# Nanobody variants against a DUF736 domain-containing protein

The target is a DUF736 domain-containing protein from Alphaproteobacteria.

Target sequence: MANALGYVRETATGFEGNLAMINLAAPIQIERNAEKMVDAQPDYRIFAGEIRTEIGGGWIVKAKSSGREYVSLTLADPNIGPRKVYANLAPVKGKKGRHVILWNPKD

Starting nanobody, numbered sequentially along the chain: EVQLVESGGGLVQAGGSLRLSCAASGSIDSESIMGWYRQAPGKQRVVVASILNPSNIMYSNSVKGRFTISRDNAKNTVYLQMNSLKPEDTAVYYCWLLNTDARAYWGQGTQVTVSS

Folding the sequences together gives this model.
């Protein structure tokens, strides 16, 4: 079972909401990367806290089983911990434009 | 709008136990995340534990094995059972709720003091 790391809502430029992680309970902003030039660069830049510390990136990916697109997040910051944290945005059932940040443990 | 009211704090000897409660009122859904944070004097507010449901619980390493978080959705109430208390657990404990609309709410806090 995946752990919920927070909730966000859709905005004109991405997503915003709040993280509920062990070392980080803070506002989060997931903003579309207007400076993206190549596929390896993230589709979204991720900022947290009042001073908007950049903590990661997001990529639009296609689900292997369903073919649906979703946003995959990588969080990498000393305040989160020594290891990267991977997560996905998943829709909240029955709530348009609302997403849960689901922890995606990878090997 | 959500309001959170903590109770159950107090003074306890090291090795003792306390049970904190936090009642939430207002527009709360069953998929909200609730939890506890604490702030010791002169320090930053840090997470203690959080719960979405019994299969989705997180604890800080400093309290794992000693504290147990639980939730009664019918009462919109989260509990923190604190056992084997140490002086280092002395802090103001804050209830916290993150709703599925991505808004976060904080209680006013309850003091826990653990004497050696």
């Amino acid at each position: 079972m995946a752990n919920a790391l927070g909730y966000v809502r859709e905005t004109a430029t991405g997503f915003e909401g709040n993280l509920a992680m062990i070392n980080l309970a803070a506002p989060i902003q997931i903003e579309r990367n207007a400076e993206k030039m190549v596929d390896a660069q993230p589709d979204y830049r991720i900022f947290a806290g009042e001073i908007r510390t950049e903590i990661g990136g997001g990529w639009i990916v296609k689900a292997k089983s369903s073919g649906r697109e979703y946003v995959s997040l990588t969080l990498a910051d000393p305040n989160i911990g020594p290891r990267k944290v991977y997560a996905n945005l998943a829709p909240v059932k029955g709530k348009k434009g609302r997403h849960v940040i689901l922890w995606n443990p990878k090997d | 709008e959500v309001q959170l009211v903590e109770s159950g704090g107090g003074l306890v000897q090291a090795g003792g136990s306390l049970r904190l409660s936090c009642a939430a009122s207002g527009s709360i859904d069953s998929e909200s995340i609730m939890g506890w944070y604490r702030q010791a004097p002169g320090k930053q507010r840090v997470v203690v534990a959080s719960i979405l449901n019994p299969s989705n619980i997180m604890y800080s390493n400093s309290v794992k094995g000693r504290f147990t978080i639980s939730r009664d959705n019918a009462k919109n109430t989260v509990y923190l059972q604190m056992n084997s208390l140490k002086p280092e657990d002395t802090a103001v404990y804050y209830c916290w709720l993150l709703n599925t609309d991505a808004r976060a709410y904080w209680g006013q806090g309850t003091q826990v003091t653990v004497s050696s």

Every structure and binding effect described here is computed, and none is measured.

## 1. Y59I, T100V and A102S

These replacements together weaken predicted binding. In the starting nanobody, CDR3 residue T100 rests against target Y7 and V92 and hydrogen-bonds to target K95. Nearby A102 lies against target Y7 and V8, while Y59 in CDR2 only grazes target I22. The variant cannot be placed reliably, and no single replacement can be blamed.

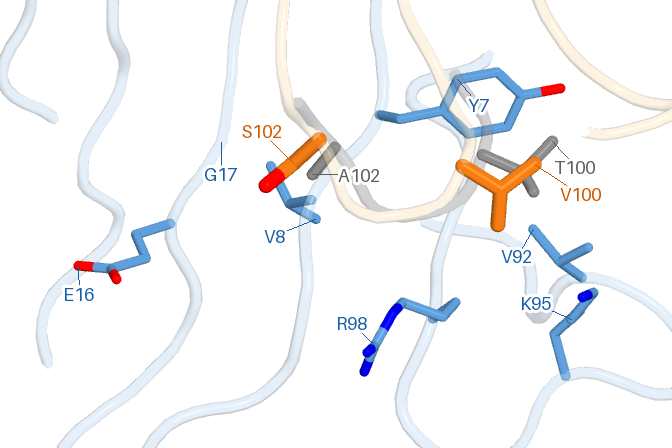
A102S and T100V near target Y7, V8, V92 and K95, with old side chains gray, new ones orange and target residues blue. Throughout, dashed lines are the polar contacts of just the one model drawn; only those that persist from model to model count as bonds in the text.

## 2. S55H

S55H is predicted to be neutral. The CDR2 serine brushes target M1, and histidine finds no lasting partner, so little appears to be at stake. The starting design remains the current lead.

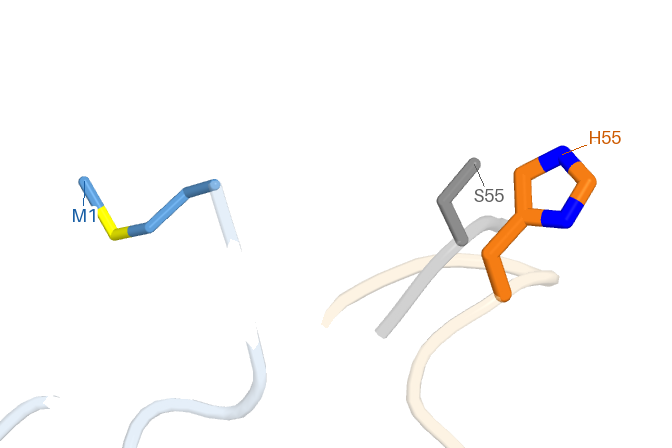
S55H beside target M1.

## 3. T100L

The calculation disfavors T100L. Leucine lacks the hydroxyl that threonine can offer target K95, and it presents a different shape to target Y7 and V92. Either could matter, but the variant's position on the target is too uncertain to tell.

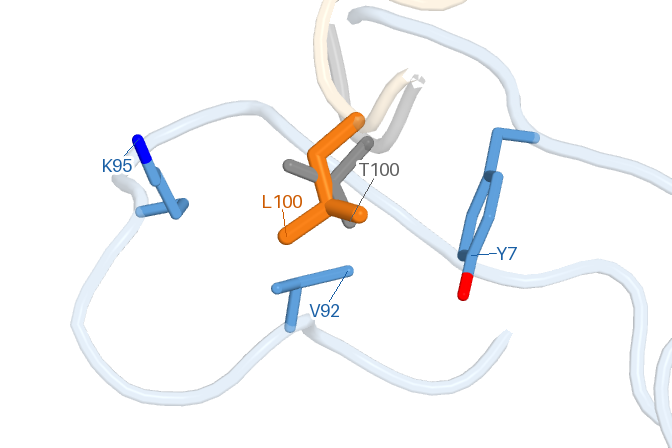
T100L with target Y7, V92 and K95.

## 4. S55D and A102M

With S55D and A102M, the nanobody is less likely to bind, by the model, and no dependable complex emerges. Binder A102 sits against target Y7 and V8, with its backbone hydrogen-bonded to target N18. A long methionine may crowd that spot, although the new charge at binder position 55 could also contribute.

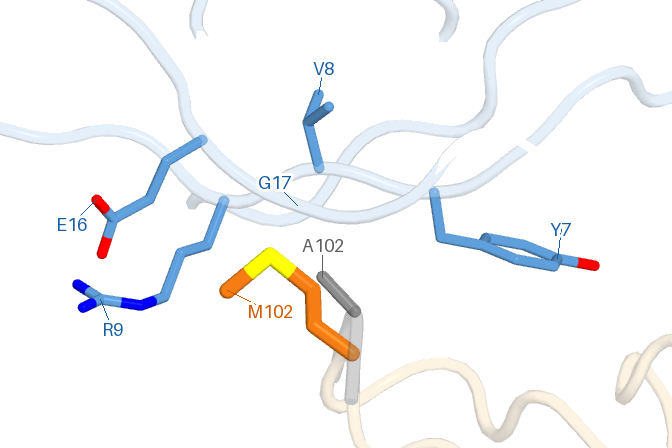
A102M near target Y7, V8, R9, E16 and G17.

## 5. E31R, T100G and R103M

This combination is predicted to be deleterious. E31 in CDR1 hydrogen-bonds to target Y7 through its backbone, and R103 in CDR3 only skims target N18. Glycine removes the side chain with which binder T100 meets target Y7, V92 and K95. That loss is a plausible cause, but the binding geometry is unresolved and the replacements are not separated.

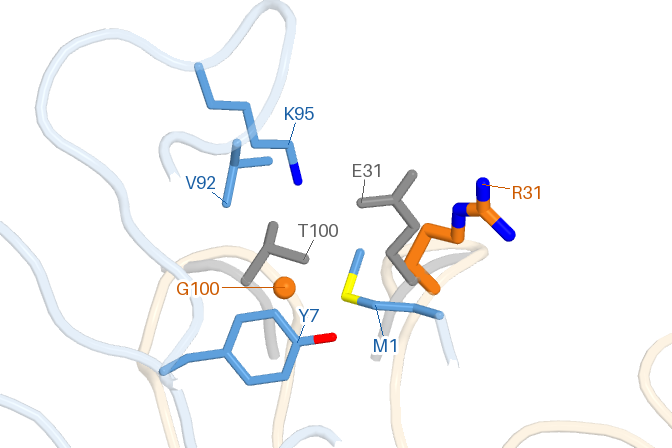
T100G and E31R with target M1, Y7, V92 and K95.

## 6. N56S and N99D

Predicted binding is stronger with N56S and N99D. In CDR2, N56 hydrogen-bonds to the backbone of target A2 and A4 and leans on target N3, whereas serine touches this segment only lightly. CDR3 position 99 grazes target Y7 before and after.

The visible gain is at unchanged binder D101, which forms salt bridges with target K95 and R98. The pair may let CDR3 settle closer to these basic residues. Both replacements are carried forward in the current lead.

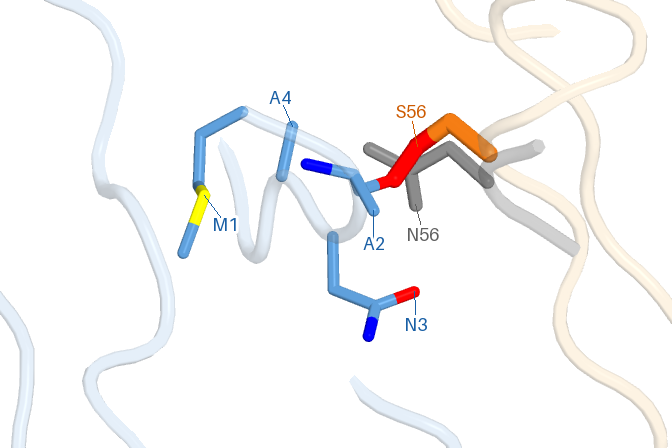
N56S beside target M1, A2, N3 and A4.

## 7. S56A, Y59R and D99E

The calculation disfavors this variant relative to the current lead. Binder A56 keeps only a faint contact with target N3, while positions 59 and 99 stay marginal to target I22 and Y7, respectively. The salt bridges from binder D101 to target K95 and R98 disappear, which may explain the decline, though the replacement responsible is unknown.

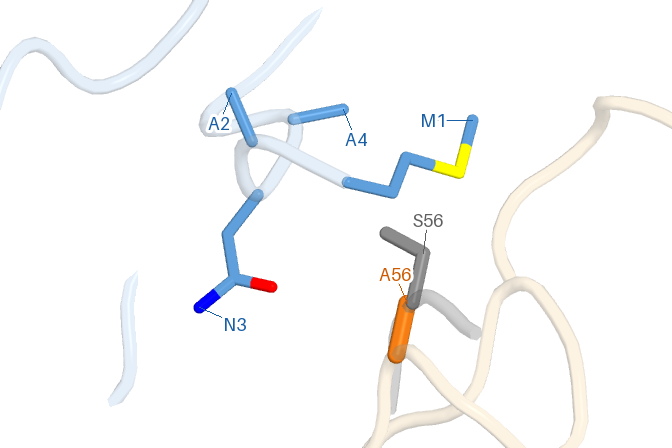
S56A beside target M1, A2, N3 and A4.

## 8. T100Y

Predicted binding is much weaker with T100Y. The replacement puts a large aromatic ring where threonine fits against target Y7 and V92 and hydrogen-bonds to K95. No trustworthy arrangement is found, which suggests that the loop, with its present sequence, does not accommodate the ring.

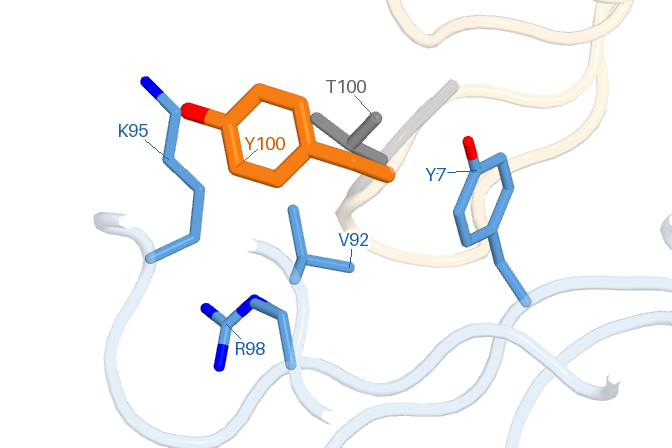
T100Y with target Y7, V92, K95 and R98.

## 9. S56T and D101V

Together, S56T and D101V are predicted to be severely damaging, and the model cannot settle on a complex. Valine has no charge with which to maintain the salt bridges from binder D101 to target K95 and R98. Threonine also adds a branch beside the target's first residues, so the penalty may have more than one source.

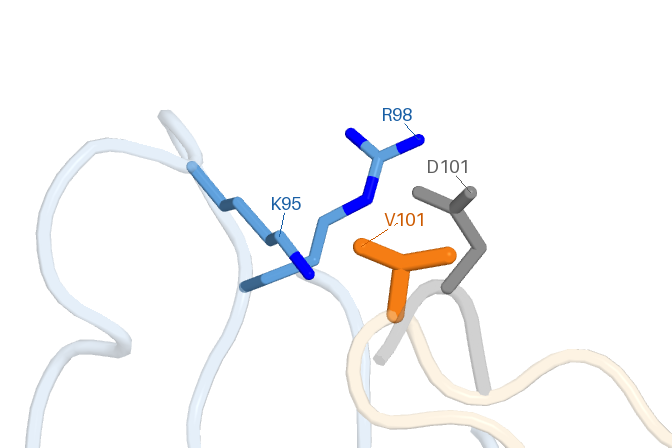
D101V with target K95 and R98.

## 10. A104F

A104F is predicted to be beneficial. Both residues at this CDR3 position lie against target N18, but phenylalanine offers a broader surface to that strand. Elsewhere, binder I33 trades target A20 for G6, binder S56 hydrogen-bonds to the backbone of target A4, and binder M58 reaches target N3. The ring appears to improve how the whole nanobody sits, and F104 joins the current lead.

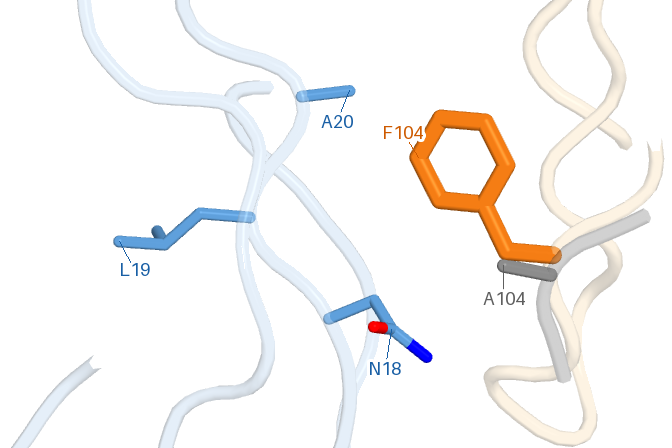
A104F beside target N18, L19 and A20.

## 11. Y59R and A102V

This variant is far less likely to bind, by the model, and has no reliable placement. Binder A102 nestles against target Y7, V8 and G17, where a branched valine may not fit. Y59R is the less likely cause, since it stays peripheral in the intact complex of variant 7, but neither replacement is tested alone.

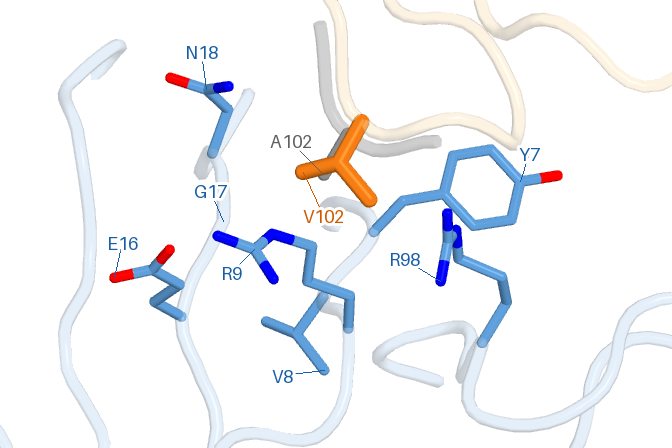
A102V among target Y7, V8, R9, E16, G17, N18 and R98.

## 12. D29E, D99S and D101T

These replacements are predicted to be tolerated, with no clear gain. Binder T101 gives up the aspartate's salt bridges to target K95 and R98. In CDR1, however, the longer E29 pairs with both, where D29 only brushes K95. Binder T100 shifts its hydrogen bond from target K95 to R98, and position 99 remains marginal. An acid on another loop can apparently serve the same basic patch. The current lead is unchanged.

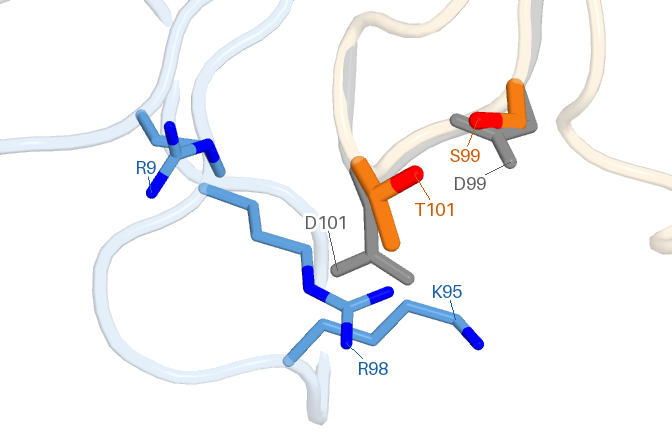
D101T and D99S with target R9, K95 and R98.

## 13. E31N

E31N leaves predicted binding about the same and is not retained. Binder position 31 hydrogen-bonds to target Y7 through its backbone, which asparagine does as well as glutamate. Farther away, binder S56 exchanges a hydrogen bond to the backbone of target A2 for one to N3.

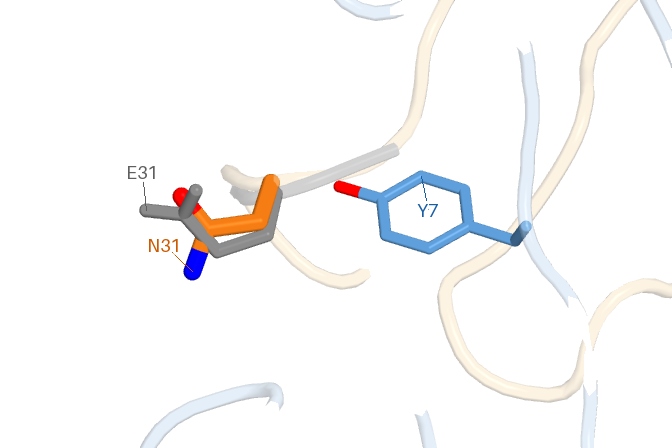
E31N beside target Y7.

## 14. E31Q, S50K and Y59D

The calculation neither favors nor disfavors this set. Binder Q31 keeps the backbone bond to target Y7 and adds a bond to the backbone of target K93. In CDR2, S50 has no regular partner, but lysine reaches target N3 and the backbone of A4 and A20. Binder D59 still only grazes target I22.

Losses may offset these new hydrogen bonds, as binder I33, S56 and M58 lose contacts with target G6, A4 and L5, respectively. The current lead stays.

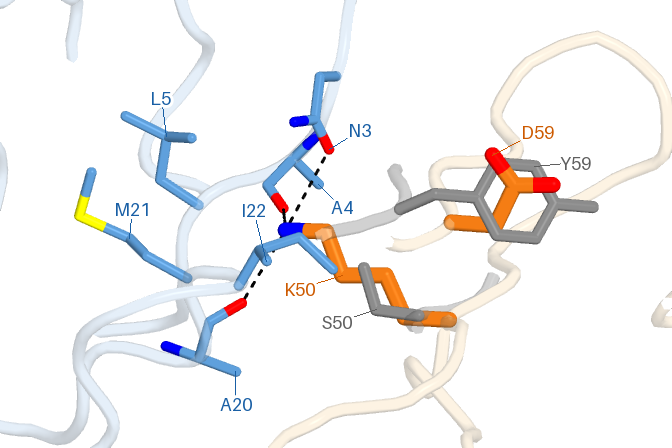
S50K and Y59D with target N3, A4, L5, A20, M21 and I22.

## 15. S55Y

The predicted effect of S55Y is neutral, and serine is kept. Either binder residue makes only glancing contact with target M1 and N3, while binder S56 again switches its hydrogen bond from target A2 to N3. As with histidine, a ring seems to find little to grip here.

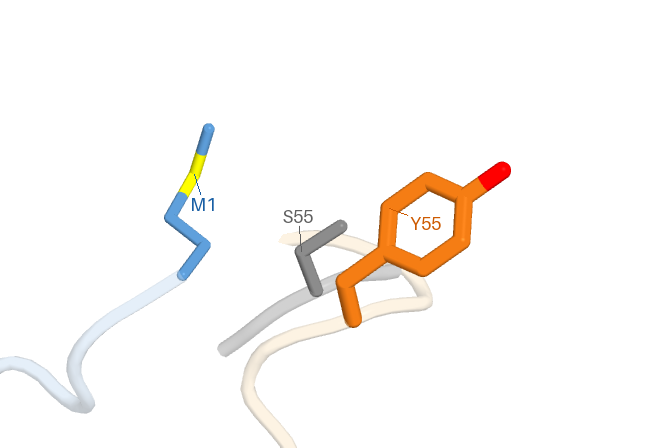
S55Y beside target M1.

## 16. S50D and R103K

The calculation strongly disfavors S50D with R103K. Binder position 103 has no persistent target contact with either basic residue, and D50 only just reaches target A20. The contacts do not explain so large a drop. One possibility is that aspartate is poorly solvated near the backbone carbonyls that can accept hydrogen bonds from lysine in variant 14.

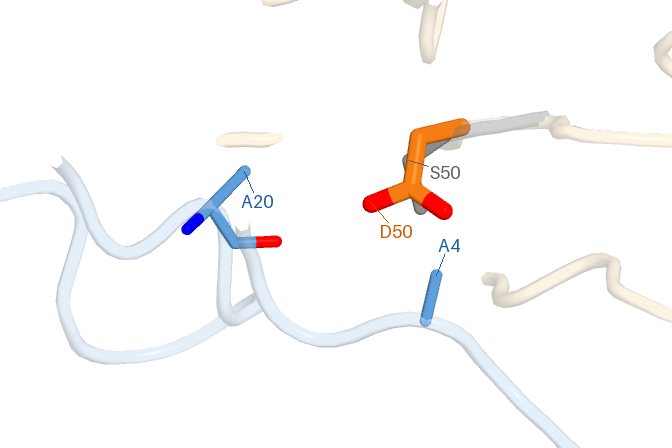
S50D near target A4 and A20.

## 17. L98Q

L98Q gives weaker predicted binding. In CDR3, leucine lies across target G6, Y7 and N18. Glutamine keeps those contacts and adds hydrogen bonds to the backbone of Y7 and N18. Other contacts rearrange, with binder D29 gaining a salt bridge to target K95, binder M58 leaving target I22 and binder A102 leaving target G17. The added bonds may not repay the cost of burying a polar amide in place of leucine.

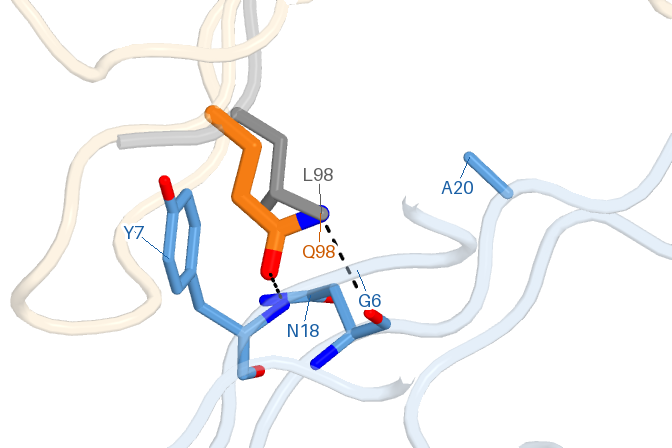
L98Q with target G6, Y7, N18 and A20.

## 18. S32P, T100Y and A102G

These replacements are together predicted to be advantageous. Binder Y100 lies against target Y7, V92 and K95, without threonine's hydrogen bond to K95. G102 gives up alanine's contacts with target Y7, V8 and G17, but adds a backbone-to-backbone hydrogen bond with N18. In CDR1, P32 lightly touches target Y7, where serine has no partner. Binder L52 also gains contact with target A4, while binder D101 loses its salt bridge to K95.

T100Y alone is strongly disfavored in variant 8, so its effect appears to depend on context. Glycine may let CDR3 approach the target strand and seat the ring, although P32 or the previously added F104 could also matter. All three replacements enter the current lead.

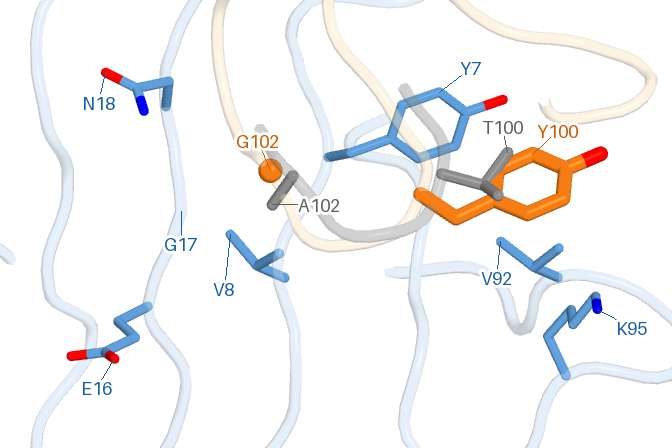
T100Y and A102G with target Y7, V8, E16, G17, N18, V92 and K95.

## 19. L98I and F104Q

Predicted binding becomes much weaker with L98I and F104Q. Binder I98 retains target Y7 and N18 but loses G6, and Q104 retains target N18 but loses the contact F104 now makes with A20. Binder M58 also leaves target N3 and L5. New contacts, including binder Y37 with target A25 and V47 with the backbone of target I22, evidently do not compensate. Poorer nonpolar coverage of the strands is a likely cause, though each replacement's share is unknown.

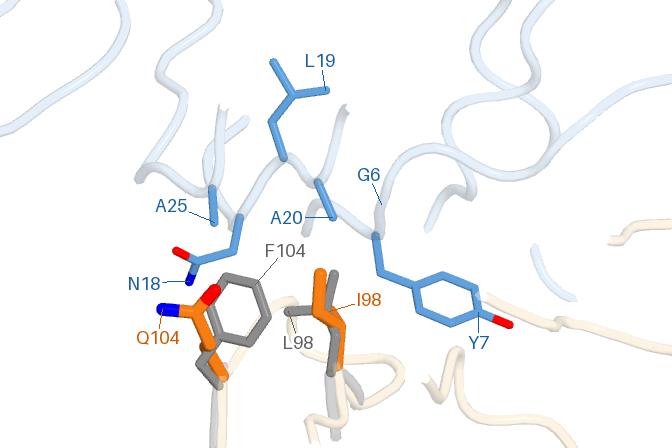
L98I and F104Q with target G6, Y7, N18, L19, A20 and A25.

## What the predictions favor

The best design is variant 18, which carries S32P, N56S, N99D, T100Y, A102G and A104F. Its predicted binding is much stronger than that of the starting nanobody, and its interface is modelled with confidence.

Final sequence: EVQLVESGGGLVQAGGSLRLSCAASGSIDSEPIMGWYRQAPGKQRVVVASILNPSSIMYSNSVKGRFTISRDNAKNTVYLQMNSLKPEDTAVYYCWLLDYDGRFYWGQGTQVTVSS

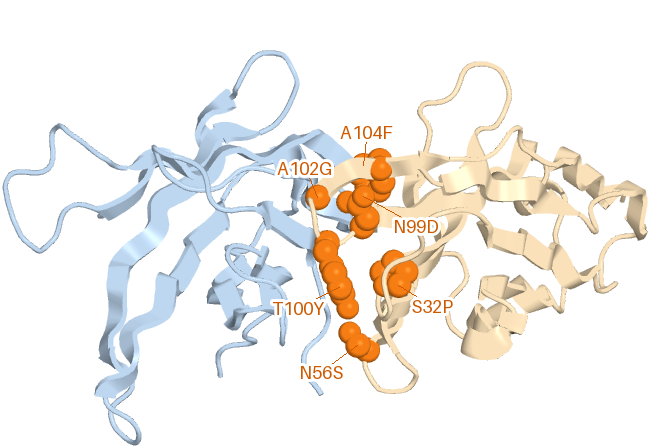
The final complex, with the target pale blue, the binder pale orange and side chains that differ from the start as orange spheres.

The predictions favor nonpolar coverage of the target strands around G6, Y7, N18 and A20, supplied by binder I33, W96, L98 and F104. Leucine suits position 98, and a phenyl ring suits 104. Binder V47, L52 and M58 extend this surface to target N3, A4, L5 and I22, while the small S56 hydrogen-bonds to the backbone of target A2 and A4.

Binder position 102 appears to need a minimal residue, with glycine letting its backbone pair with target N18. Tyrosine at binder position 100 covers target Y7, V92 and K95, but is favored only in the design that also has P32, G102 and F104. The basic patch at target K95 and R98 seems to want an acidic partner, supplied by binder D101 or, in one variant, E29. Binder position 31 works through its backbone and accepts asparagine or glutamine, and position 55 tolerates rings without benefit.

The calculations argue against glutamine at binder position 98 and against leucine in place of T100. Less certainly, because they appear only in combinations, they also discourage residues larger than alanine at 102, aspartate at 50, and removing the acid at 101 without supplying another. Extra hydrogen bonds alone do not ensure stronger predicted binding on this surface.